# A nanobody interface with a dehydrogenase NADP-binding domain

The target was a 6-phosphogluconate dehydrogenase NADP-binding domain-containing protein from Pseudomonadota, of which the sequence used may represent a single domain. Its site comprised largely hydrophobic β-strands, bordered by helices and loops.

Target sequence: MPRVAFIGLGRMGHGMAGRYLDAGFTVTLWNRSKAKAEDLIARGATWATSPEDAAIDADAVVTMVADDGASRAVWLGPKGAAKTAKAGTIAIECSTVSYDHVREMGRELNARGLIYVDCP

Starting nanobody: QVQLVESGGGSVQAGGSLRLSCAASGSISNLNTLAWFRQAPGKGREGVAVIILGIPVGDAVKGRFTISQDNAKNTLYLQMNSLKPEDTAMYYCAASPKILRAKSLYDISGYDYWGQGTQVTVSS

Predicted complex (target, then binder):
């Protein structure tokens, strides 16, 4: 089964991560607060210590975070997913972010060999 | 040339479930983007769910629908749960050999291959 790293467990992100588990994907989670992940971990998800850690061996990295700054931090920050995501990994942006942010992230992540997809 | 054939449509009461199938001629693993679209009476065709390289993208109809594919059977699926009358539509399977990006994911012009559709009718 493909490995999905899921970053950001707000109301919608928690629900979506749960649906990946229901579909039988291997799910690795990161969220700023681990408490929001505890029920998903009990359902078989793995906890990661950072977005960088979550992206190790992932086939897809999904982000659902609050804004442009949070999105940039989890992708390109010091412990960002882009440091470890392999070329060919699908980078799925489901966060509520600006058009300009999506364009900038697309340029940077595609340049690293990731397949950046904006999820409207 | 790839042919896509939908099946599994029908009539169901609100709250019910249906599973749509889309059989592909040839290898489905060569179709990097696969999707379900729907067209309700008097409306345009709209994207419902997308799968890229075997990974579902986004949240289909507020989580009520789930797209999946079985490469061994060359089949794309749409599991539809908690159906509502507003889900009544002709449902279409679509595919592209390309990896489509955000602006093309739910745009009919991004897809090269289309099935003929299967009718789903949800009664109250």
């Amino acid at each position: 089964m493909p490995r999905v790293a899921f970053i950001g467990l707000g109301r919608m992100g928690h629900g979506m991560a749960g649906r990946y588990l229901d579909a039988g994907f291997t799910v690795t989670l990161w969220n700023r607060s681990k408490a929001k992940a505890e029920d998903l971990i009990a359902r078989g998800a793995t906890w990661a210590t950072s977005p960088e850690d979550a992206a190790i061996d992932a086939d897809a990295v999904v982000t659902m975070v609050a804004d442009d700054g949070a999105s940039r931090a989890v992708w390109l920050g010091p412990k960002g997913a882009a440091k470890t995501a392999k070329a060919g990994t699908i980078a799925i942006e489901c966060s509520t972010v600006s058009y300009d942010h999506v364009r900038e992230m697309g340029r940077e992540l595609n340049a690293r060999g990731l397949i950046y997809v904006d999820c409207p | 040339q790839v042919q896509l054939v939908e099946s599994g449509g029908g009539s169901v009461q609100a709250g019910g479930s249906l599973r749509l199938s889309c059989a592909a001629s040839g290898s489905i693993s060569n179709l990097n983007t696969l999707a379900w679209f729907r067209q309700a009476p008097g409306k345009g065709r709209e994207g419902v769910a997308v799968i890229i390289l075997g990974i579902p993208v986004g949240d289909a109809v507020k989580g009520r629908f789930t797209i999946s594919q079985d490469n061994a059977k060359n089949t794309l699926y749409l599991q539809m749960n908690s159906l509502k009358p507003e889900d009544t539509a002709m449902y279409y399977c679509a595919a592209s050999p390309k990896i489509l990006r955000a602006k093309s994911l739910y745009d009919i012009s991004g897809y090269d291959y289309w099935g003929q559709g299967t009718q789903v009718t949800v009664s109250s």

Residues are numbered sequentially along each chain, not by an antibody convention. All structures were computed models, and the effects on binding were predicted from them rather than measured.

## The starting contacts of CDR2 and CDR3

In the binder's CDR2 loop, Ile52, Leu53, Ile55 and Val57 covered a nonpolar patch that included target Ile90, Ile92 and Val117. Its CDR3 loop followed the target from Ile115 to Pro120. Each step was made on, and compared with, the running best, initially this design.

The first step changed binder Ile52 to Lys, Asp59 to Glu and Ala102 to Gln, giving a large predicted loss. No reliable pose emerged. Ile52 had rested against target Val117, where a charge may have been costly, but that mutation was not isolated.

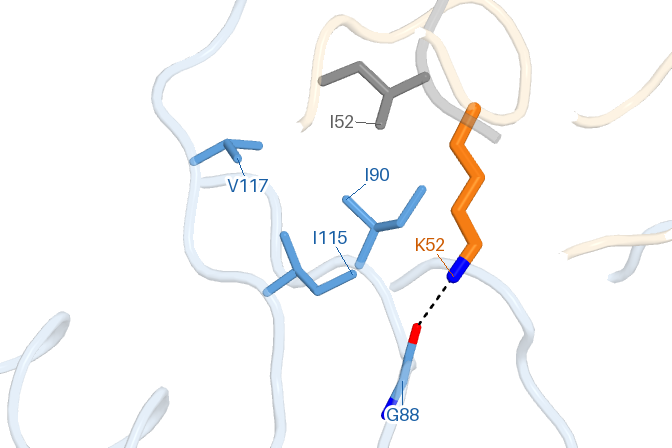
Binder Ile52 to Lys near target Ile90, Ile115 and Val117, with the old side chain gray, the new one orange and target residues blue. Throughout, dashed lines are the polar contacts of just the one model drawn; the description keeps to bonds found in a majority of the models.

Binder Ile99 to Val, Leu100 to Ile and Leu105 to Phe were together strongly disfavored by the calculation. Ile99 had touched target Ile115, while Leu105 and, marginally, Leu100 had met target Val117. Although all three stayed hydrophobic, the variant could not be placed confidently, and the contacts did not explain why.

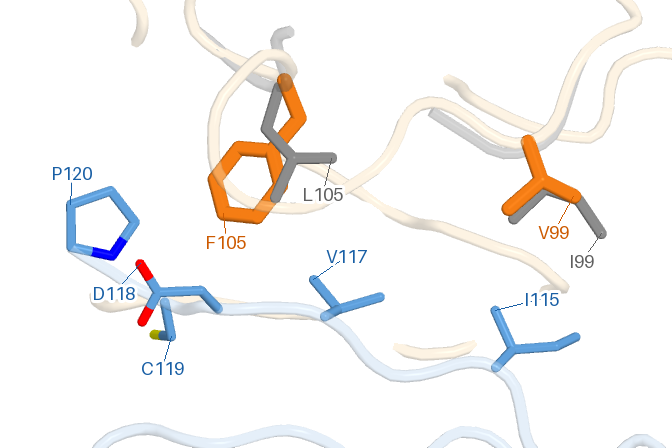
Binder Ile99 to Val and Leu105 to Phe, overlaid on the earlier pose beside target Ile115 and Val117.

A large predicted loss followed binder Leu53 to Tyr, Pro56 to Ser and Arg101 to Tyr. The original side chains had met target Ile90, Phe25 and Asn110, respectively, the last through a hydrogen bond. With the new pose uncertain, no single mutation could be blamed.

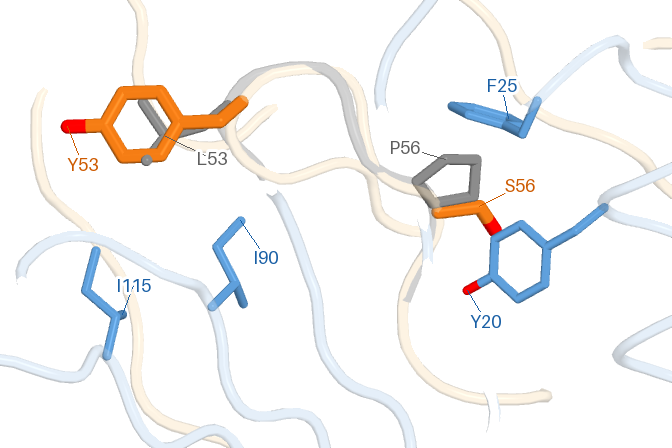
Binder Leu53 to Tyr and Pro56 to Ser, overlaid on the earlier pose beside target Tyr20, Phe25 and Ile90.

The calculation strongly disfavored binder Val57 to Ile, Arg101 to Phe and Tyr106 to Glu, and found no dependable pose. Phenylalanine could not keep the side-chain hydrogen bond to target Asn110. Replacing the ring against target Pro120 with glutamate may also have brought a like charge near target Asp118.

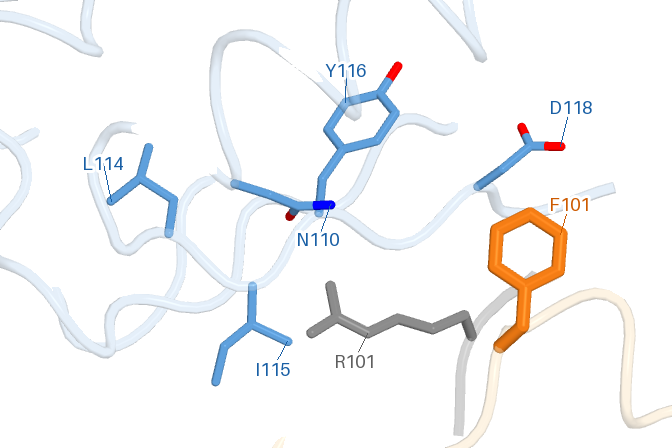
Binder Arg101 to Phe, overlaid on the earlier pose beside target Asn110 and Tyr116.

Combining binder Pro56 to Ala, Ile99 to Leu and Arg101 to Phe produced a large predicted loss. Pro56 had lain against target Phe25 with its backbone hydrogen-bonded to target Tyr20. Losing its ring may have loosened CDR2, although the new model was too uncertain to show this.

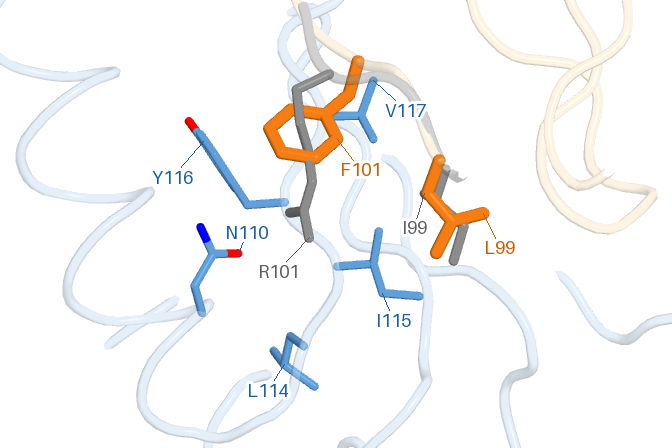
Binder Arg101 to Phe and Ile99 to Leu, overlaid on the earlier pose beside target Asn110 and Ile115.

Binder Pro56 to Phe, Val57 to Ile and Leu105 to Phe were heavily disfavored. Each enlarged a side chain already touching the target, at Phe25, Ile92 and Val117, respectively. Crowding was plausible, but no trustworthy pose confirmed it. The starting design remained the running best.

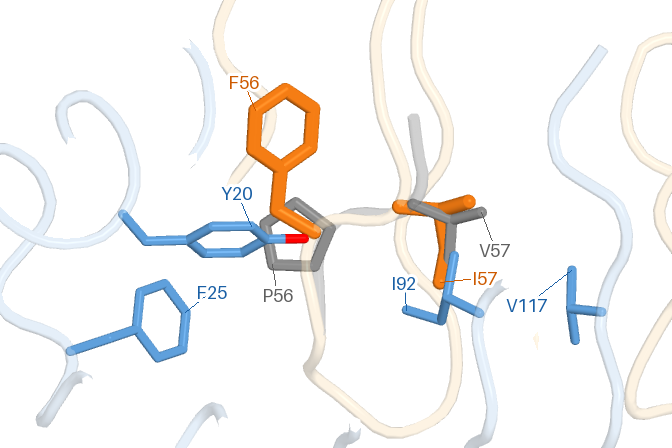
Binder Val57 to Ile and Pro56 to Phe, overlaid on the earlier pose beside target Tyr20, Phe25 and Ile92.

## The target strand around Val117 and Asp118

Changing binder Leu100 to Pro, Leu105 to Asn and Tyr106 to Lys gave a large predicted gain. Whereas Leu105 had leaned on target Val117, Asn105 hydrogen-bonded to the backbone of target Asp118. Lys106 kept the contact with target Pro120, and Pro100 still only grazed target Val117. A polar partner for the backbone and a positive charge near the aspartate may both have helped. All three mutations were carried forward.

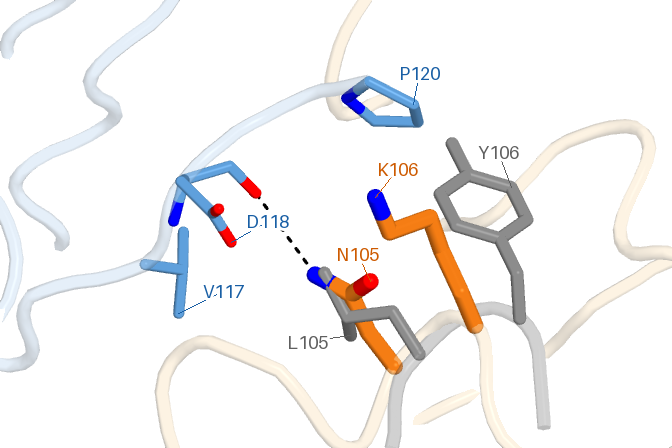
Binder Leu105 to Asn and Tyr106 to Lys with target Val117, Asp118 and Pro120.

The prediction was essentially unchanged by binder Ile52 to Leu, Ile99 to Val and Asn105 to Lys. Position 52 exchanged target Val117 for Ile90, Val99 retained target Ile115, and Lys105 bonded to target Asp118 backbone to backbone. These positions appeared to allow some variation, but the mutations were not kept.

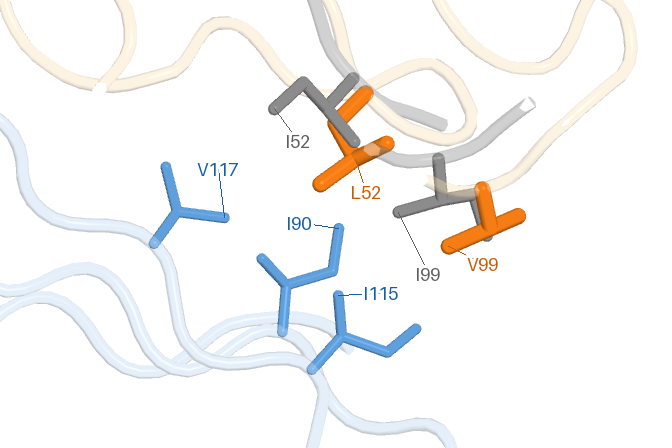
Binder Ile52 to Leu and Ile99 to Val with target Ile90, Ile115 and Val117.

Binder Ile52 to Val, Arg101 to Pro and Ala102 to Glu brought a large predicted loss. The nanobody adopted a different pose, in which none of these residues consistently reached the target. Ala102 had sat close to target Asp118, so charge repulsion was one possible cause, and a loop distorted by proline another.

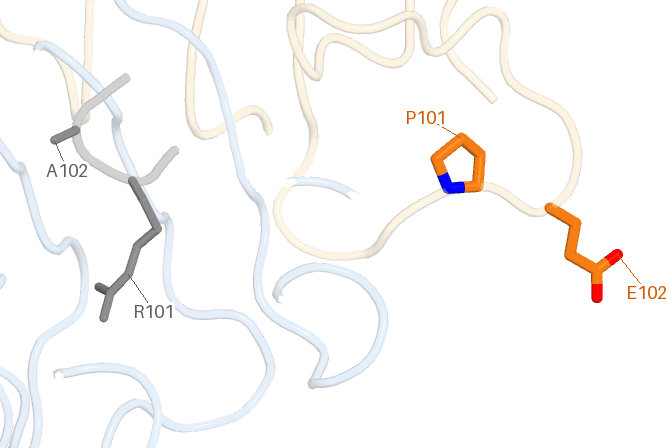
Binder Ala102 to Glu and Arg101 to Pro, with the old binder overlaid on the new pose.

## The target helix bearing Met16, Arg19 and Tyr20

Binder Asp59 to Glu, Arg101 to Lys and Lys106 to Arg were about neutral in the calculation and were not retained. Every charge was conserved, as were the salt bridge from position 59 to target Arg19 and the contact of position 106 with target Pro120. Position 101 gave up only a marginal contact with target Asn110.

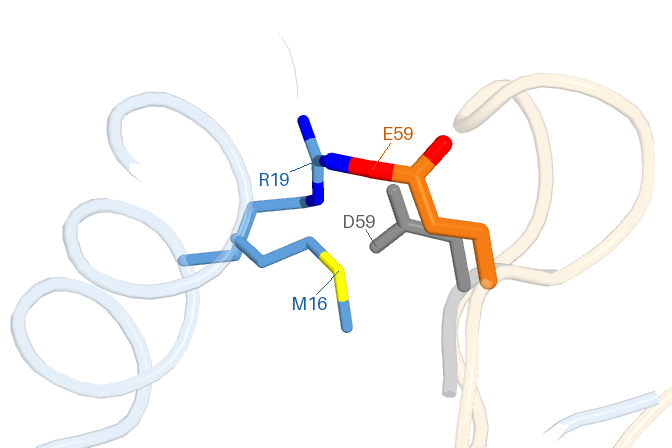
Binder Asp59 to Glu with target Met16 and Arg19.

A predicted gain came from binder Asn30 to Ser, Asp59 to Phe and Ser104 to Glu, which entered the running best. Binder Asp59 had touched target Met16 and paired with target Arg19. The phenylalanine instead lay against target Arg19 and Tyr20, suggesting that covering this helix with a ring was worth more than the salt bridge. Positions 30 and 104 had no persistent target contact before or after, although indirect contributions could not be excluded.

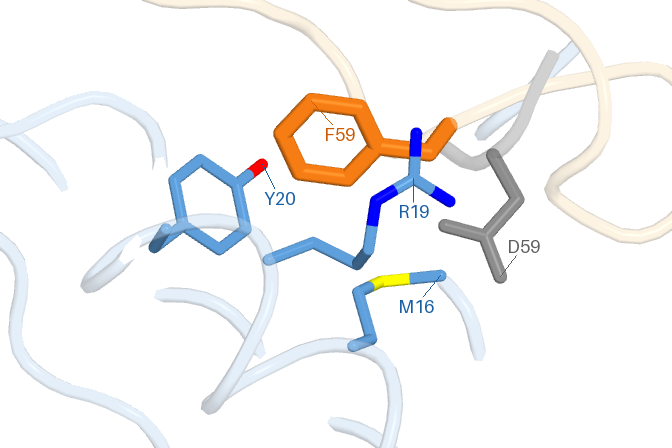
Binder Asp59 to Phe with target Met16, Arg19 and Tyr20.

The calculation disfavored binder Leu53 to Met, Phe59 to Gly and Ile99 to Val. Met53 and Val99 preserved the contacts with target Ile90 and Ile115, but Gly59 only brushed target Met16 and Arg19. Removal of the ring was therefore the likeliest explanation.

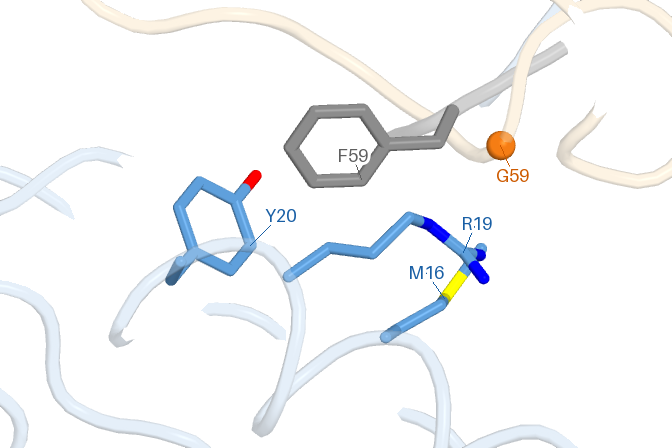
Binder Phe59 to Gly with target Met16, Arg19 and Tyr20.

## The surface between target Asn110 and Tyr116

Binder Arg101 to Lys, Ala102 to Thr and Lys103 to Gly were favored by the calculation and carried forward. Ala102 had bonded to target Tyr116 through the two backbones. Thr102 also bonded to that backbone, while fitting against target Gly106 and Tyr116 and hydrogen-bonding to target Asn110. Its methyl and hydroxyl groups seemed suited to this partly polar surface. The predicted gain came even though positions 101 and 103 lost their contacts, including the salt bridge from Lys103 to target Asp118. Binder Lys106 now lay against that aspartate, perhaps compensating.

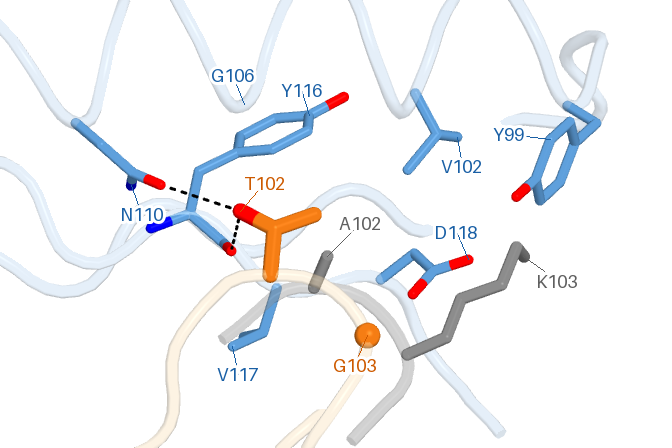
Binder Ala102 to Thr and Lys103 to Gly with target Gly106, Asn110, Tyr116 and Asp118.

## Contacts around target Tyr20, Ile90 and Asp118

Mutating binder Gly58 to Ala, Asn105 to Asp and Lys106 to Ser caused a large predicted loss. Target Asp118 lost its hydrogen bond from Asn105 and its salt bridge with Lys106, and instead faced the negative Asp105. Position 58 also lost its backbone hydrogen bond to target Tyr20, so either loop may have contributed.

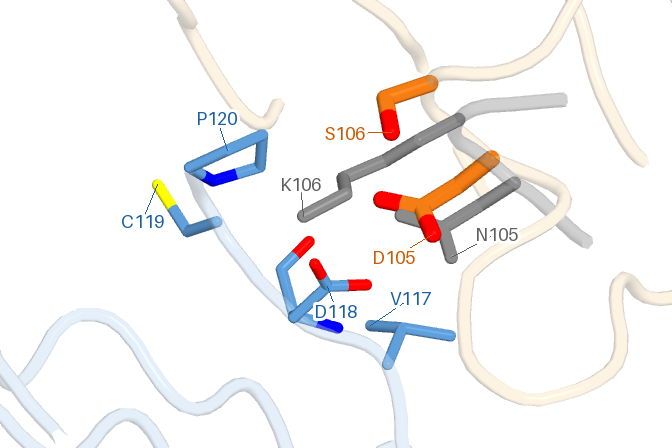
Binder Asn105 to Asp and Lys106 to Ser with target Val117, Asp118 and Pro120.

Binder Leu53 to Val, Pro56 to Ile and Gly58 to Trp were strongly disfavored. Ile56 kept the proline's contacts, but Val53 no longer reached target Ile90. The pose shifted, and Trp58 covered target Met16, Arg19 and Tyr20 while binder Phe59 lost the latter two. The rings may have competed for one surface.

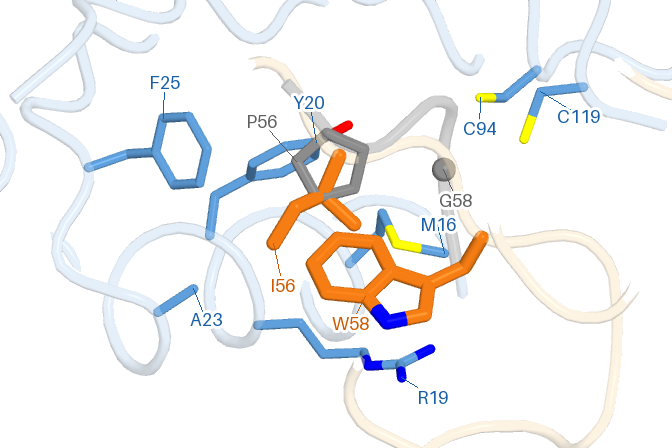
Binder Gly58 to Trp and Pro56 to Ile with target Met16, Arg19, Tyr20 and Phe25.

A large predicted loss accompanied binder Ile55 to Leu, Pro56 to Leu and Lys101 to Ala, with no credible pose. Ile55 had nestled among target Pro2, Asp59, Ala60 and Ile90, and Pro56 against target Phe25. Because Lys101 had lacked a stable contact, the altered shape of CDR2 was the more probable cause.

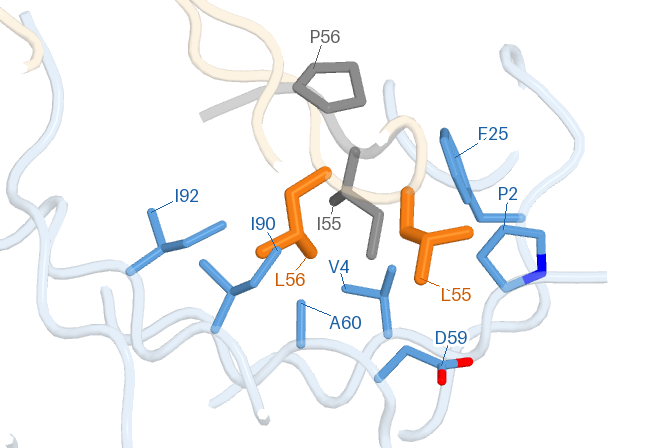
Binder Ile55 to Leu and Pro56 to Leu, overlaid on the earlier pose beside target Pro2, Phe25, Ala60 and Ile90.

The calculation strongly disfavored binder Ile55 to Val, Gly58 to Asp and Asn105 to Phe. Val55 kept most of the earlier contacts, but Asp58 lost the hydrogen bond to target Tyr20. Phe105 touched target Val117 and Asp118 without bonding to the backbone, and binder Thr102 lost its bond to target Asn110. Nonpolar bulk apparently did not make up for these polar interactions.

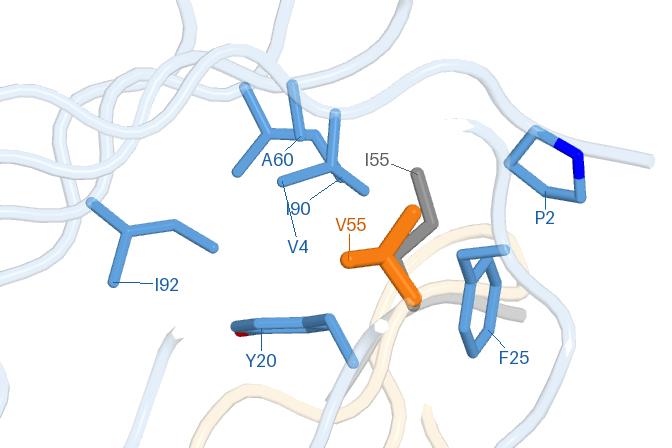
Binder Ile55 to Val with target Pro2, Ala60 and Ile90.

## The complete interface

The best design overall carried Asn30 to Ser, Asp59 to Phe, Leu100 to Pro, Arg101 to Lys, Ala102 to Thr, Lys103 to Gly, Ser104 to Glu, Leu105 to Asn and Tyr106 to Lys. It showed a large predicted gain over the start and a confidently modelled interface.

Final nanobody: QVQLVESGGGSVQAGGSLRLSCAASGSISSLNTLAWFRQAPGKGREGVAVIILGIPVGFAVKGRFTISQDNAKNTLYLQMNSLKPEDTAMYYCAASPKIPKTGENKDISGYDYWGQGTQVTVSS

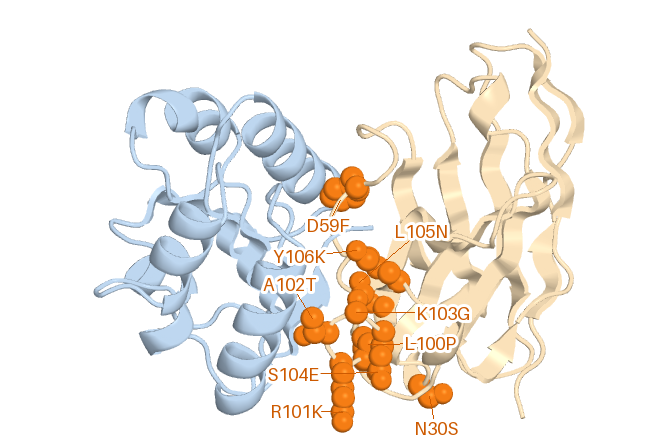
The final complex, with the target pale blue, the binder pale orange and side chains that differ from the start as orange spheres.

The predictions favored aliphatic side chains at binder positions 52, 53, 55, 57 and 99, covering target Ile90, Ile92, Ile115 and Val117. Beside the helix, they favored binder Pro56 and Gly58, whose backbones bonded to target Tyr20, followed by an aromatic Phe59, with framework Gly63 and Thr66 bonding to target Arg19. In CDR3, they favored a small polar Thr102 between target Asn110 and Tyr116, a residue at 105 that bonded to the backbone of target Asp118, and a positive side chain at 106.

Combinations that replaced binder Pro56 or Gly58, put a charge at 52 or phenylalanine at 105, or placed acids at 102, 105 or 106 were disfavored. Because mutations were always made in groups, these preferences at individual positions remained inferences.